# Side-chain swaps in a minibinder against an Rrf2 family regulator

The binder covers a mostly helical patch on an Rrf2 family transcriptional regulator. Alanines, glycines and a leucine form a nonpolar surface, bordered by polar and charged residues, several of them in loops. The 74-residue minibinder meets this patch with its second and third helices and the loop between them.

Target sequence: MKLGDGVEQAIHSVSMLAGLSEGGVLSAAALAEFHGVSTSYLLKHLQSLSNAGIVTTVPGPKGGYRLARTTDKITLLDIVLAVEGPQPAFRCAEIRQRGPNPLPGRYFTKPCGINAAMLKAEKVYRAELAKTSIADILGDLAANDDGGIAARGCAFLDMNERKTTTR

Starting binder: SEREREEREFERIVREALEEALPLLEGVPPEERRRQVRNFMALLRAIRRMGGPRDPETAVAYARAKLEAWLAGR

All structures and outcomes here are computed rather than measured, so real binding may differ. Each variant is compared with the parent sequence, meaning the best design up to that point.

## 1. G51E

The G51E mutant should bind the target far less avidly than the parent sequence. In the binder's loop, G51 makes backbone-to-backbone hydrogen bonds with target A18 and T71, whereas the glutamate variant has no reliable placement. Glycine probably allows a close approach or a backbone shape that glutamate cannot match. G51 stays.

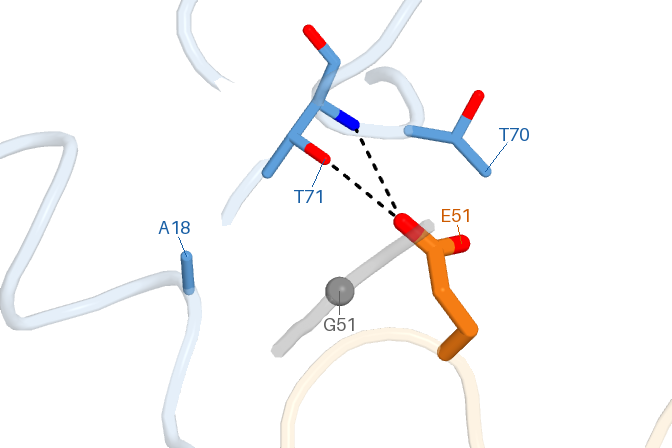
G51E beside target A18, T70 and T71, with the old side chain gray, the new one orange and target residues blue. Dashes in these pictures mark polar contacts in a single prediction; only those that persist from model to model count as bonds in the text.

## 2. K66D

If K66D is made, binding is likely to be much poorer. K66, on binder helix 3, rests against target D136, forms a salt bridge with it and hydrogen bonds to the backbone of target K131. With aspartate, no convincing complex emerges, plausibly because a short acid gives up both bonds and brings negative charge toward D136. The lysine is kept.

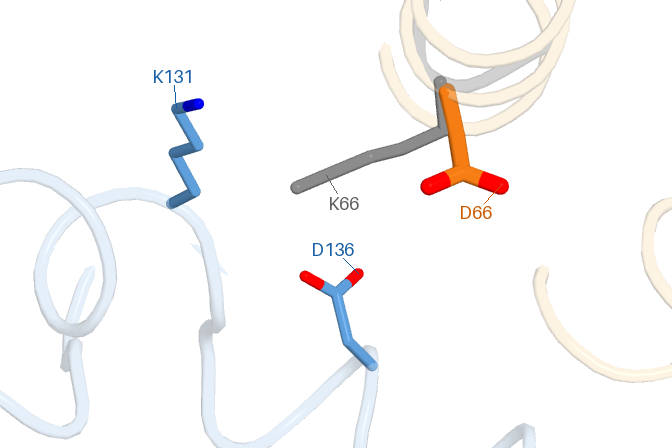
K66D laid onto the parent's pose, with target K131 and D136.

## 3. R38N

Here's the takeaway for R38N: predicted binding improves. This position on binder helix 2 only grazes target A143, whether it holds arginine or asparagine. The swap shortens the side chain and removes a positive charge at the rim, but the contacts don't explain the gain. R38N joins the parent sequence.

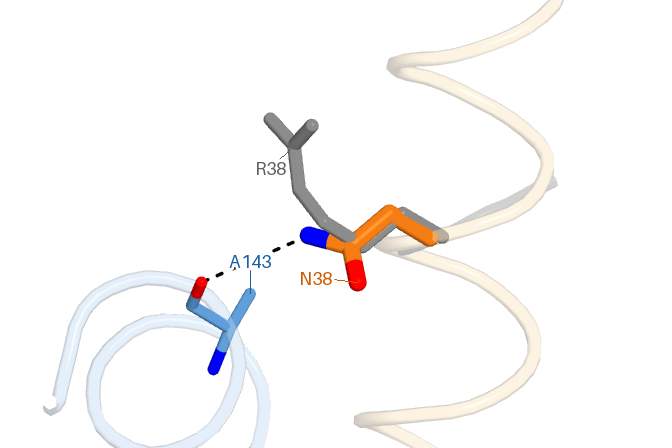
R38N next to target A143.

## 4. R54L

The expected effect of R54L on target engagement is a large reduction. Binder loop residue R54 forms a salt bridge with target E22 in the starting design, though it only brushes E22 in the current parent. The leucine variant cannot be placed with confidence. Lost charge attraction may contribute, but so light a contact hardly explains the whole drop. R54 stays.

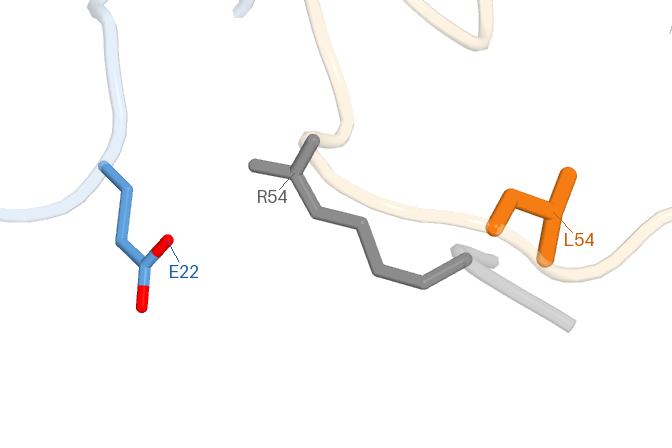
R54L superimposed on the parent's pose, near target E22.

## 5. A42T and K66R

Taken together, A42T and K66R are expected to make binding much weaker. In the parent, binder A42 on helix 2 sits against target A142 and A143, while binder K66 engages target K131 and D136. The double variant has no dependable bound arrangement. Threonine could crowd the alanines, or arginine could upset the polar contacts, and this variant cannot separate the two. Neither swap is kept.

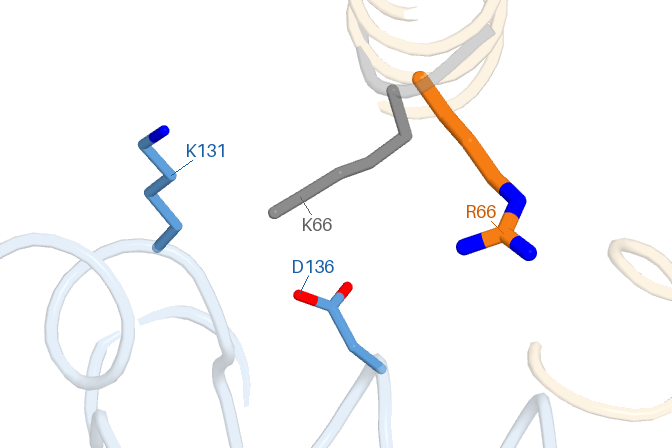
The K66R swap of the pair, laid onto the parent's pose with target K131 and D136.

## 6. Y62R

The Y62R mutant should bind much less avidly than the parent sequence. Y62, on binder helix 3, lies against target D72 and D136 and hydrogen bonds to target S133 and D136. Arginine might seem a good partner for two aspartates, yet it leaves the docking uncertain. The site apparently needs tyrosine's shape and hydroxyl more than a positive charge, and Y62 remains.

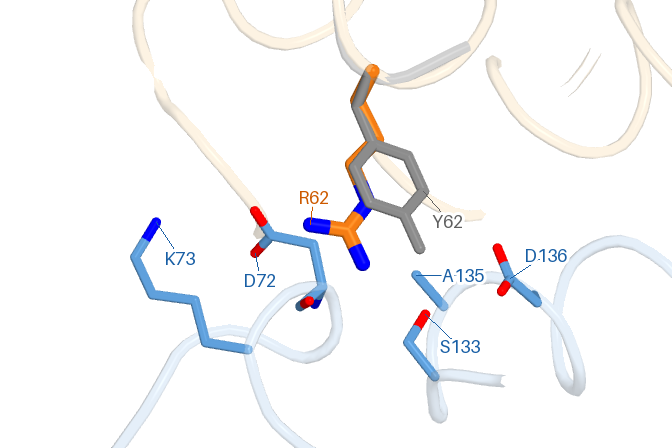
Y62R overlaid on the parent's pose, among target D72, K73, S133, A135 and D136.

## 7. K66R

If K66R is made by itself, binding is likely to be far poorer. Arginine keeps the charge, but lysine's contacts with target K131 and D136 give way to an unresolved interface. Since aspartate also fares badly, the site seems to need lysine's compact, positive tip. This swap is dropped. It could account for the loss in variant 5, so the effect of A42T remains unknown.

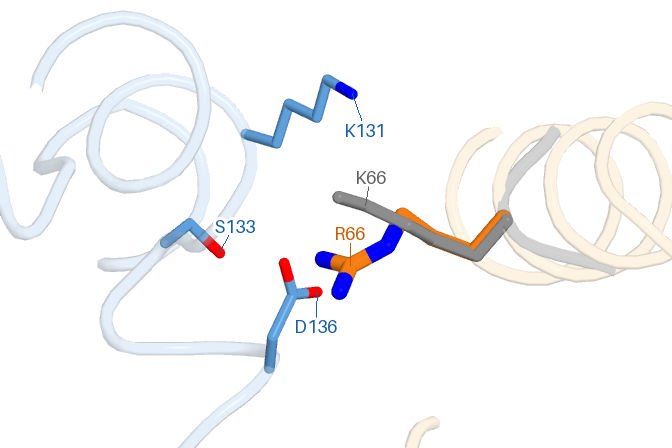
K66R laid onto the parent's pose, with target K131, S133 and D136.

## 8. L43G

The takeaway for L43G is that predicted binding deteriorates sharply. L43, on binder helix 2, presses against target A135, and with glycine there is no trustworthy binding mode. Removing the side chain takes away a nonpolar contact and may also loosen the helix, since glycine is so flexible. The parent keeps L43.

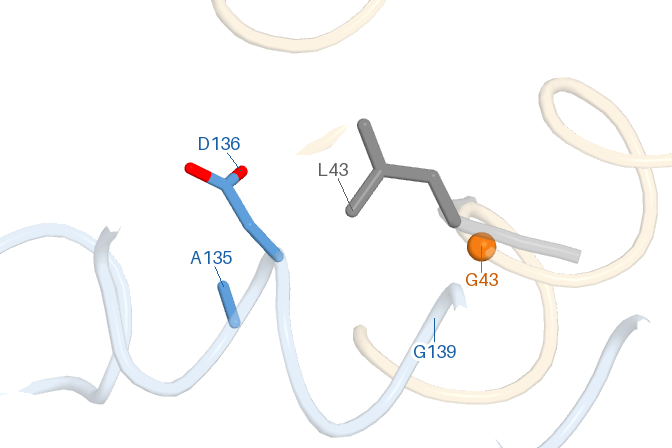
L43G superimposed on the parent's pose, facing target A135, D136 and G139.

## 9. L43I

With L43I, modelled target engagement is greatly reduced. Isoleucine matches leucine in size and is also nonpolar, yet no clear complex forms to preserve the contact with target A135. It branches closer to the backbone, which changes how it fits in a helix. Alongside the glycine result, this suggests that leucine's particular shape or helix preference matters. L43 stays.

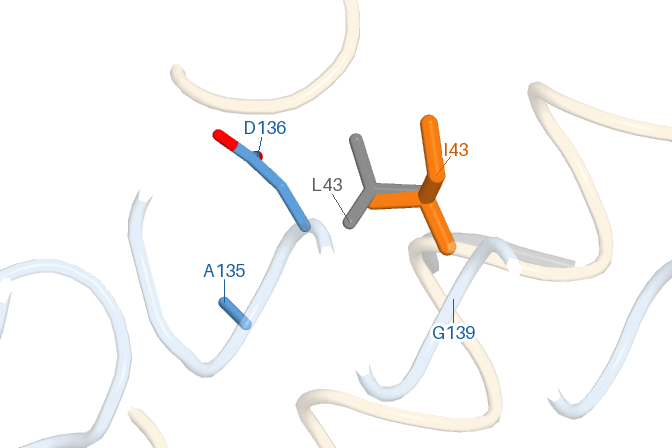
L43I on the parent's pose, facing target A135, D136 and G139.

## 10. N38E

Taken alone, N38E is predicted to leave the binder holding the target less tightly. Binder N38 makes glancing contact with target A143, while glutamate finds no consistent partner. A negative charge may be unwelcome at this edge, though the small change in contact is thin evidence for any cause. The swap is not carried forward.

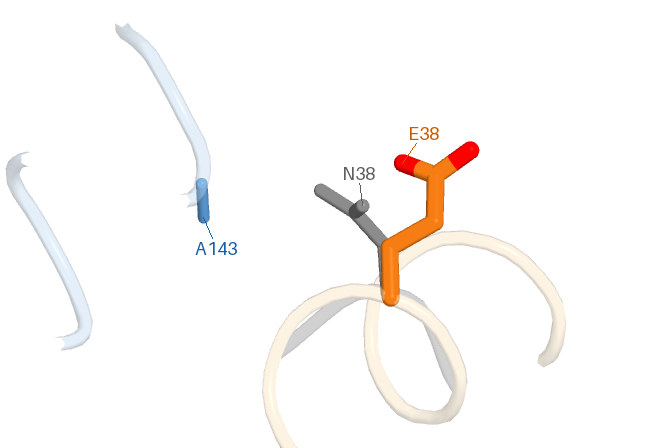
N38E next to target A143.

## 11. Y62T

The Y62T mutant should bind far less avidly than the parent sequence. Tyrosine reaches target D72, S133 and D136, but with threonine the binder has no well-defined position. Both residues carry a hydroxyl. Threonine's is probably too near the backbone to make the same hydrogen bonds, and there is no ring to fill the gap. Y62 is retained.

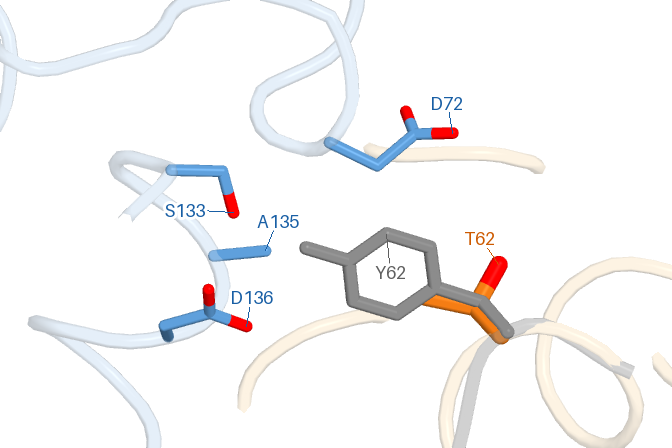
Y62T overlaid on the parent's pose, with target D72, S133, A135 and D136.

## 12. T58E

If T58E is made, binding is likely to be better. T58, on binder helix 3, has no lasting contact with the target, whereas the longer glutamate forms a salt bridge with target K73. It also comes close to the like charge of target D72, but the attraction appears to outweigh that cost. T58E enters the parent sequence alongside R38N.

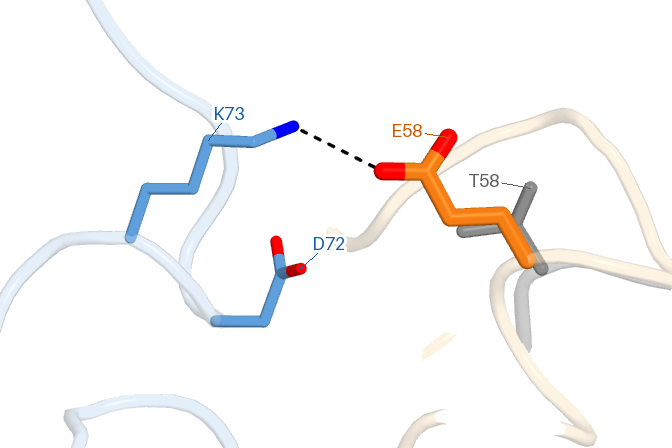
T58E beside target D72 and K73.

## 13. Y62H

For Y62H, the takeaway is a steep fall in predicted binding. Histidine still lies against target D72 and hydrogen bonds to target D136, but it loses the hydrogen bond to target S133 and the packing against D136. The smaller ring seems to do only part of the job. As with arginine and threonine, the likely lesson is that ring and hydroxyl are needed together. Y62 stays.

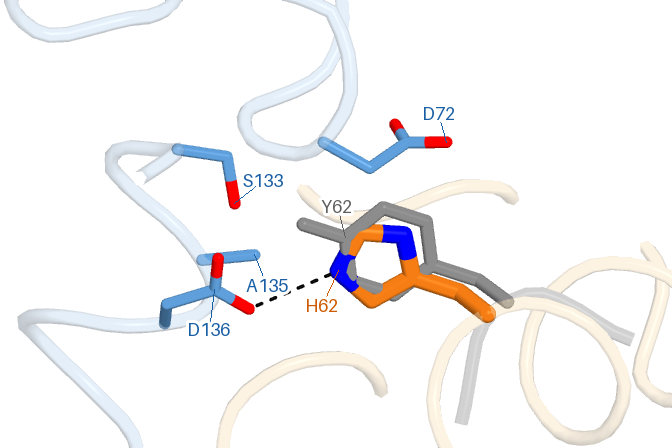
Y62H among target D72, S133, A135 and D136.

## 14. G52L

The computed effect of G52L is much weaker target engagement. Binder loop residue G52 only skims target T70 and T71, yet the leucine variant yields no credible docked structure. A bulky side chain may not fit here, or it may distort the turn that presents neighbouring G51 for hydrogen bonding. The glycine is kept.

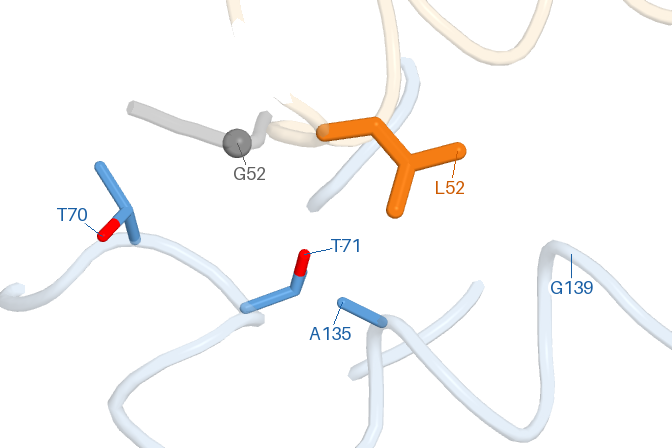
G52L with target T70, T71, A135 and G139.

## 15. N38R and M41V

As a pair, N38R and M41V are predicted to strengthen binding relative to the parent sequence. Both lie on binder helix 2. The restored arginine lightly touches target A143 and N144, where asparagine reaches only A143, and neither methionine nor valine at 41 makes a steady target contact.

These contacts explain little. Because arginine fares worse than asparagine in variant 3, an indirect benefit from valine is plausible, but neither swap is tested alone in this background. Both are carried forward, along with E58.

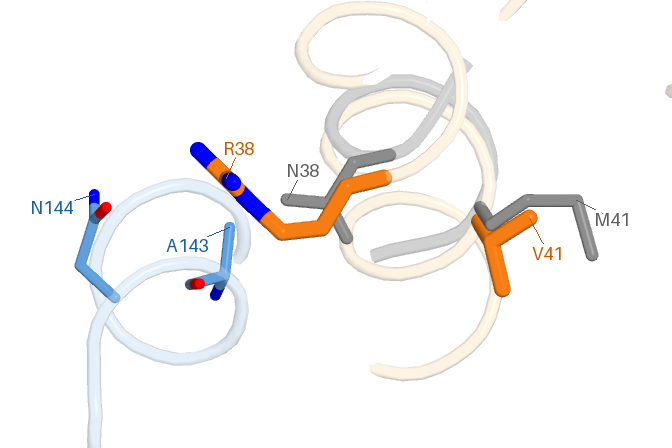
N38R and M41V, with target A143 and N144.

## 16. P53K

The P53K mutant should bind much less avidly than the parent sequence. Binder loop residue P53 nestles against target D72, and although lysine could in principle pair with that acid, the variant's placement becomes unreliable. Proline restricts the backbone, so it probably helps hold the loop in its binding shape. P53 remains.

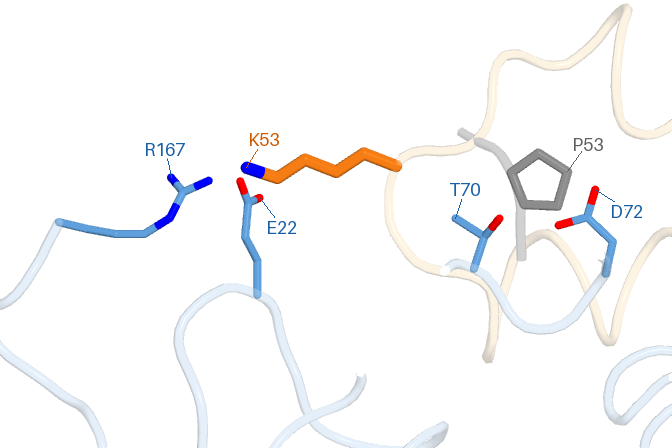
P53K laid onto the parent's pose, with target E22, T70, D72 and R167.

## 17. M50K

If M50K is made, binding is likely to be poorer. M50, in the binder's loop, covers target A18, G19 and L138. Lysine keeps the contacts with A18 and L138 but loses G19. Its carbon chain can presumably stand in for part of methionine, while its charged tip suits this nonpolar patch less well. M50 stays.

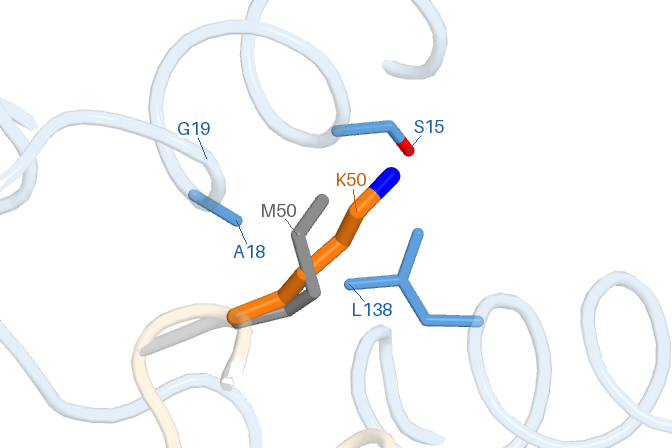
M50K among target S15, A18, G19 and L138.

## 18. R38L

Here's the takeaway for R38L: predicted binding holds about steady. Binder R38 grazes target A143 and N144, and leucine grazes only A143. Neither the positive charge nor the light touch on N144 seems to count for much in this background. With no clear gain, the parent keeps R38.

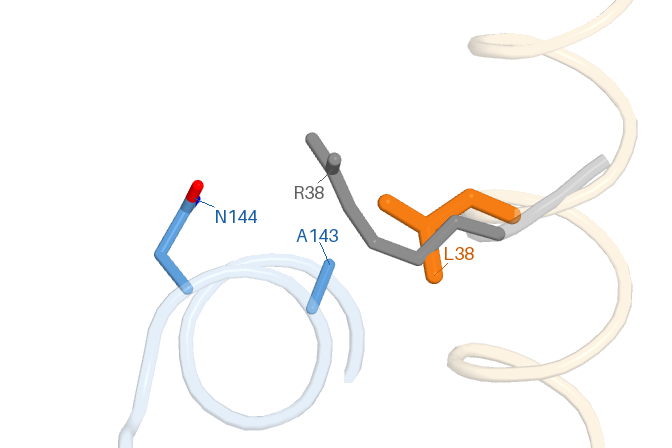
R38L next to target A143 and N144.

## What this target wants from a binder

The best design overall is variant 15: SEREREEREFERIVREALEEALPLLEGVPPEERRRQVRNFVALLRAIRRMGGPRDPEEAVAYARAKLEAWLAGR

It differs from the start by M41V and T58E, since position 38 returns to arginine. It is predicted to bind far better than the starting design, and its interface is modelled with confidence.

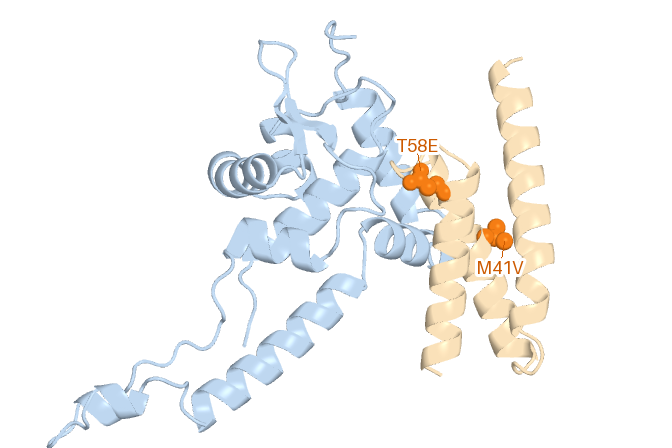
The whole final complex, with the target pale blue, the binder pale orange and the side chains changed by M41V and T58E as orange spheres.

On binder helix 3, the predictions favor precise polar contacts: tyrosine at 62 for target D72, S133 and D136, lysine at 66 for target D136 and the K131 backbone, and glutamate at 58 for target K73. In the binder's loop, they favor methionine at 50 over the nonpolar patch, glycines at 51 and 52, proline at 53, and arginine at 54 opposite target E22.

On helix 2, binder A42 meets target A142 and A143, and binder A46 meets target L138, although neither alanine is varied alone. Leucine is preferred at binder position 43, even though its contact with target A135 is not among those of the final model. Valine at 41 has support only as part of a pair. Position 38 is more forgiving, though glutamate there is disfavored.

The predictions argue against adding bulk at the loop glycines, putting charge on the nonpolar patch, or assuming that a similar side chain will do. K66R, L43I and Y62H all look mild on paper, and each is expected to weaken binding severely.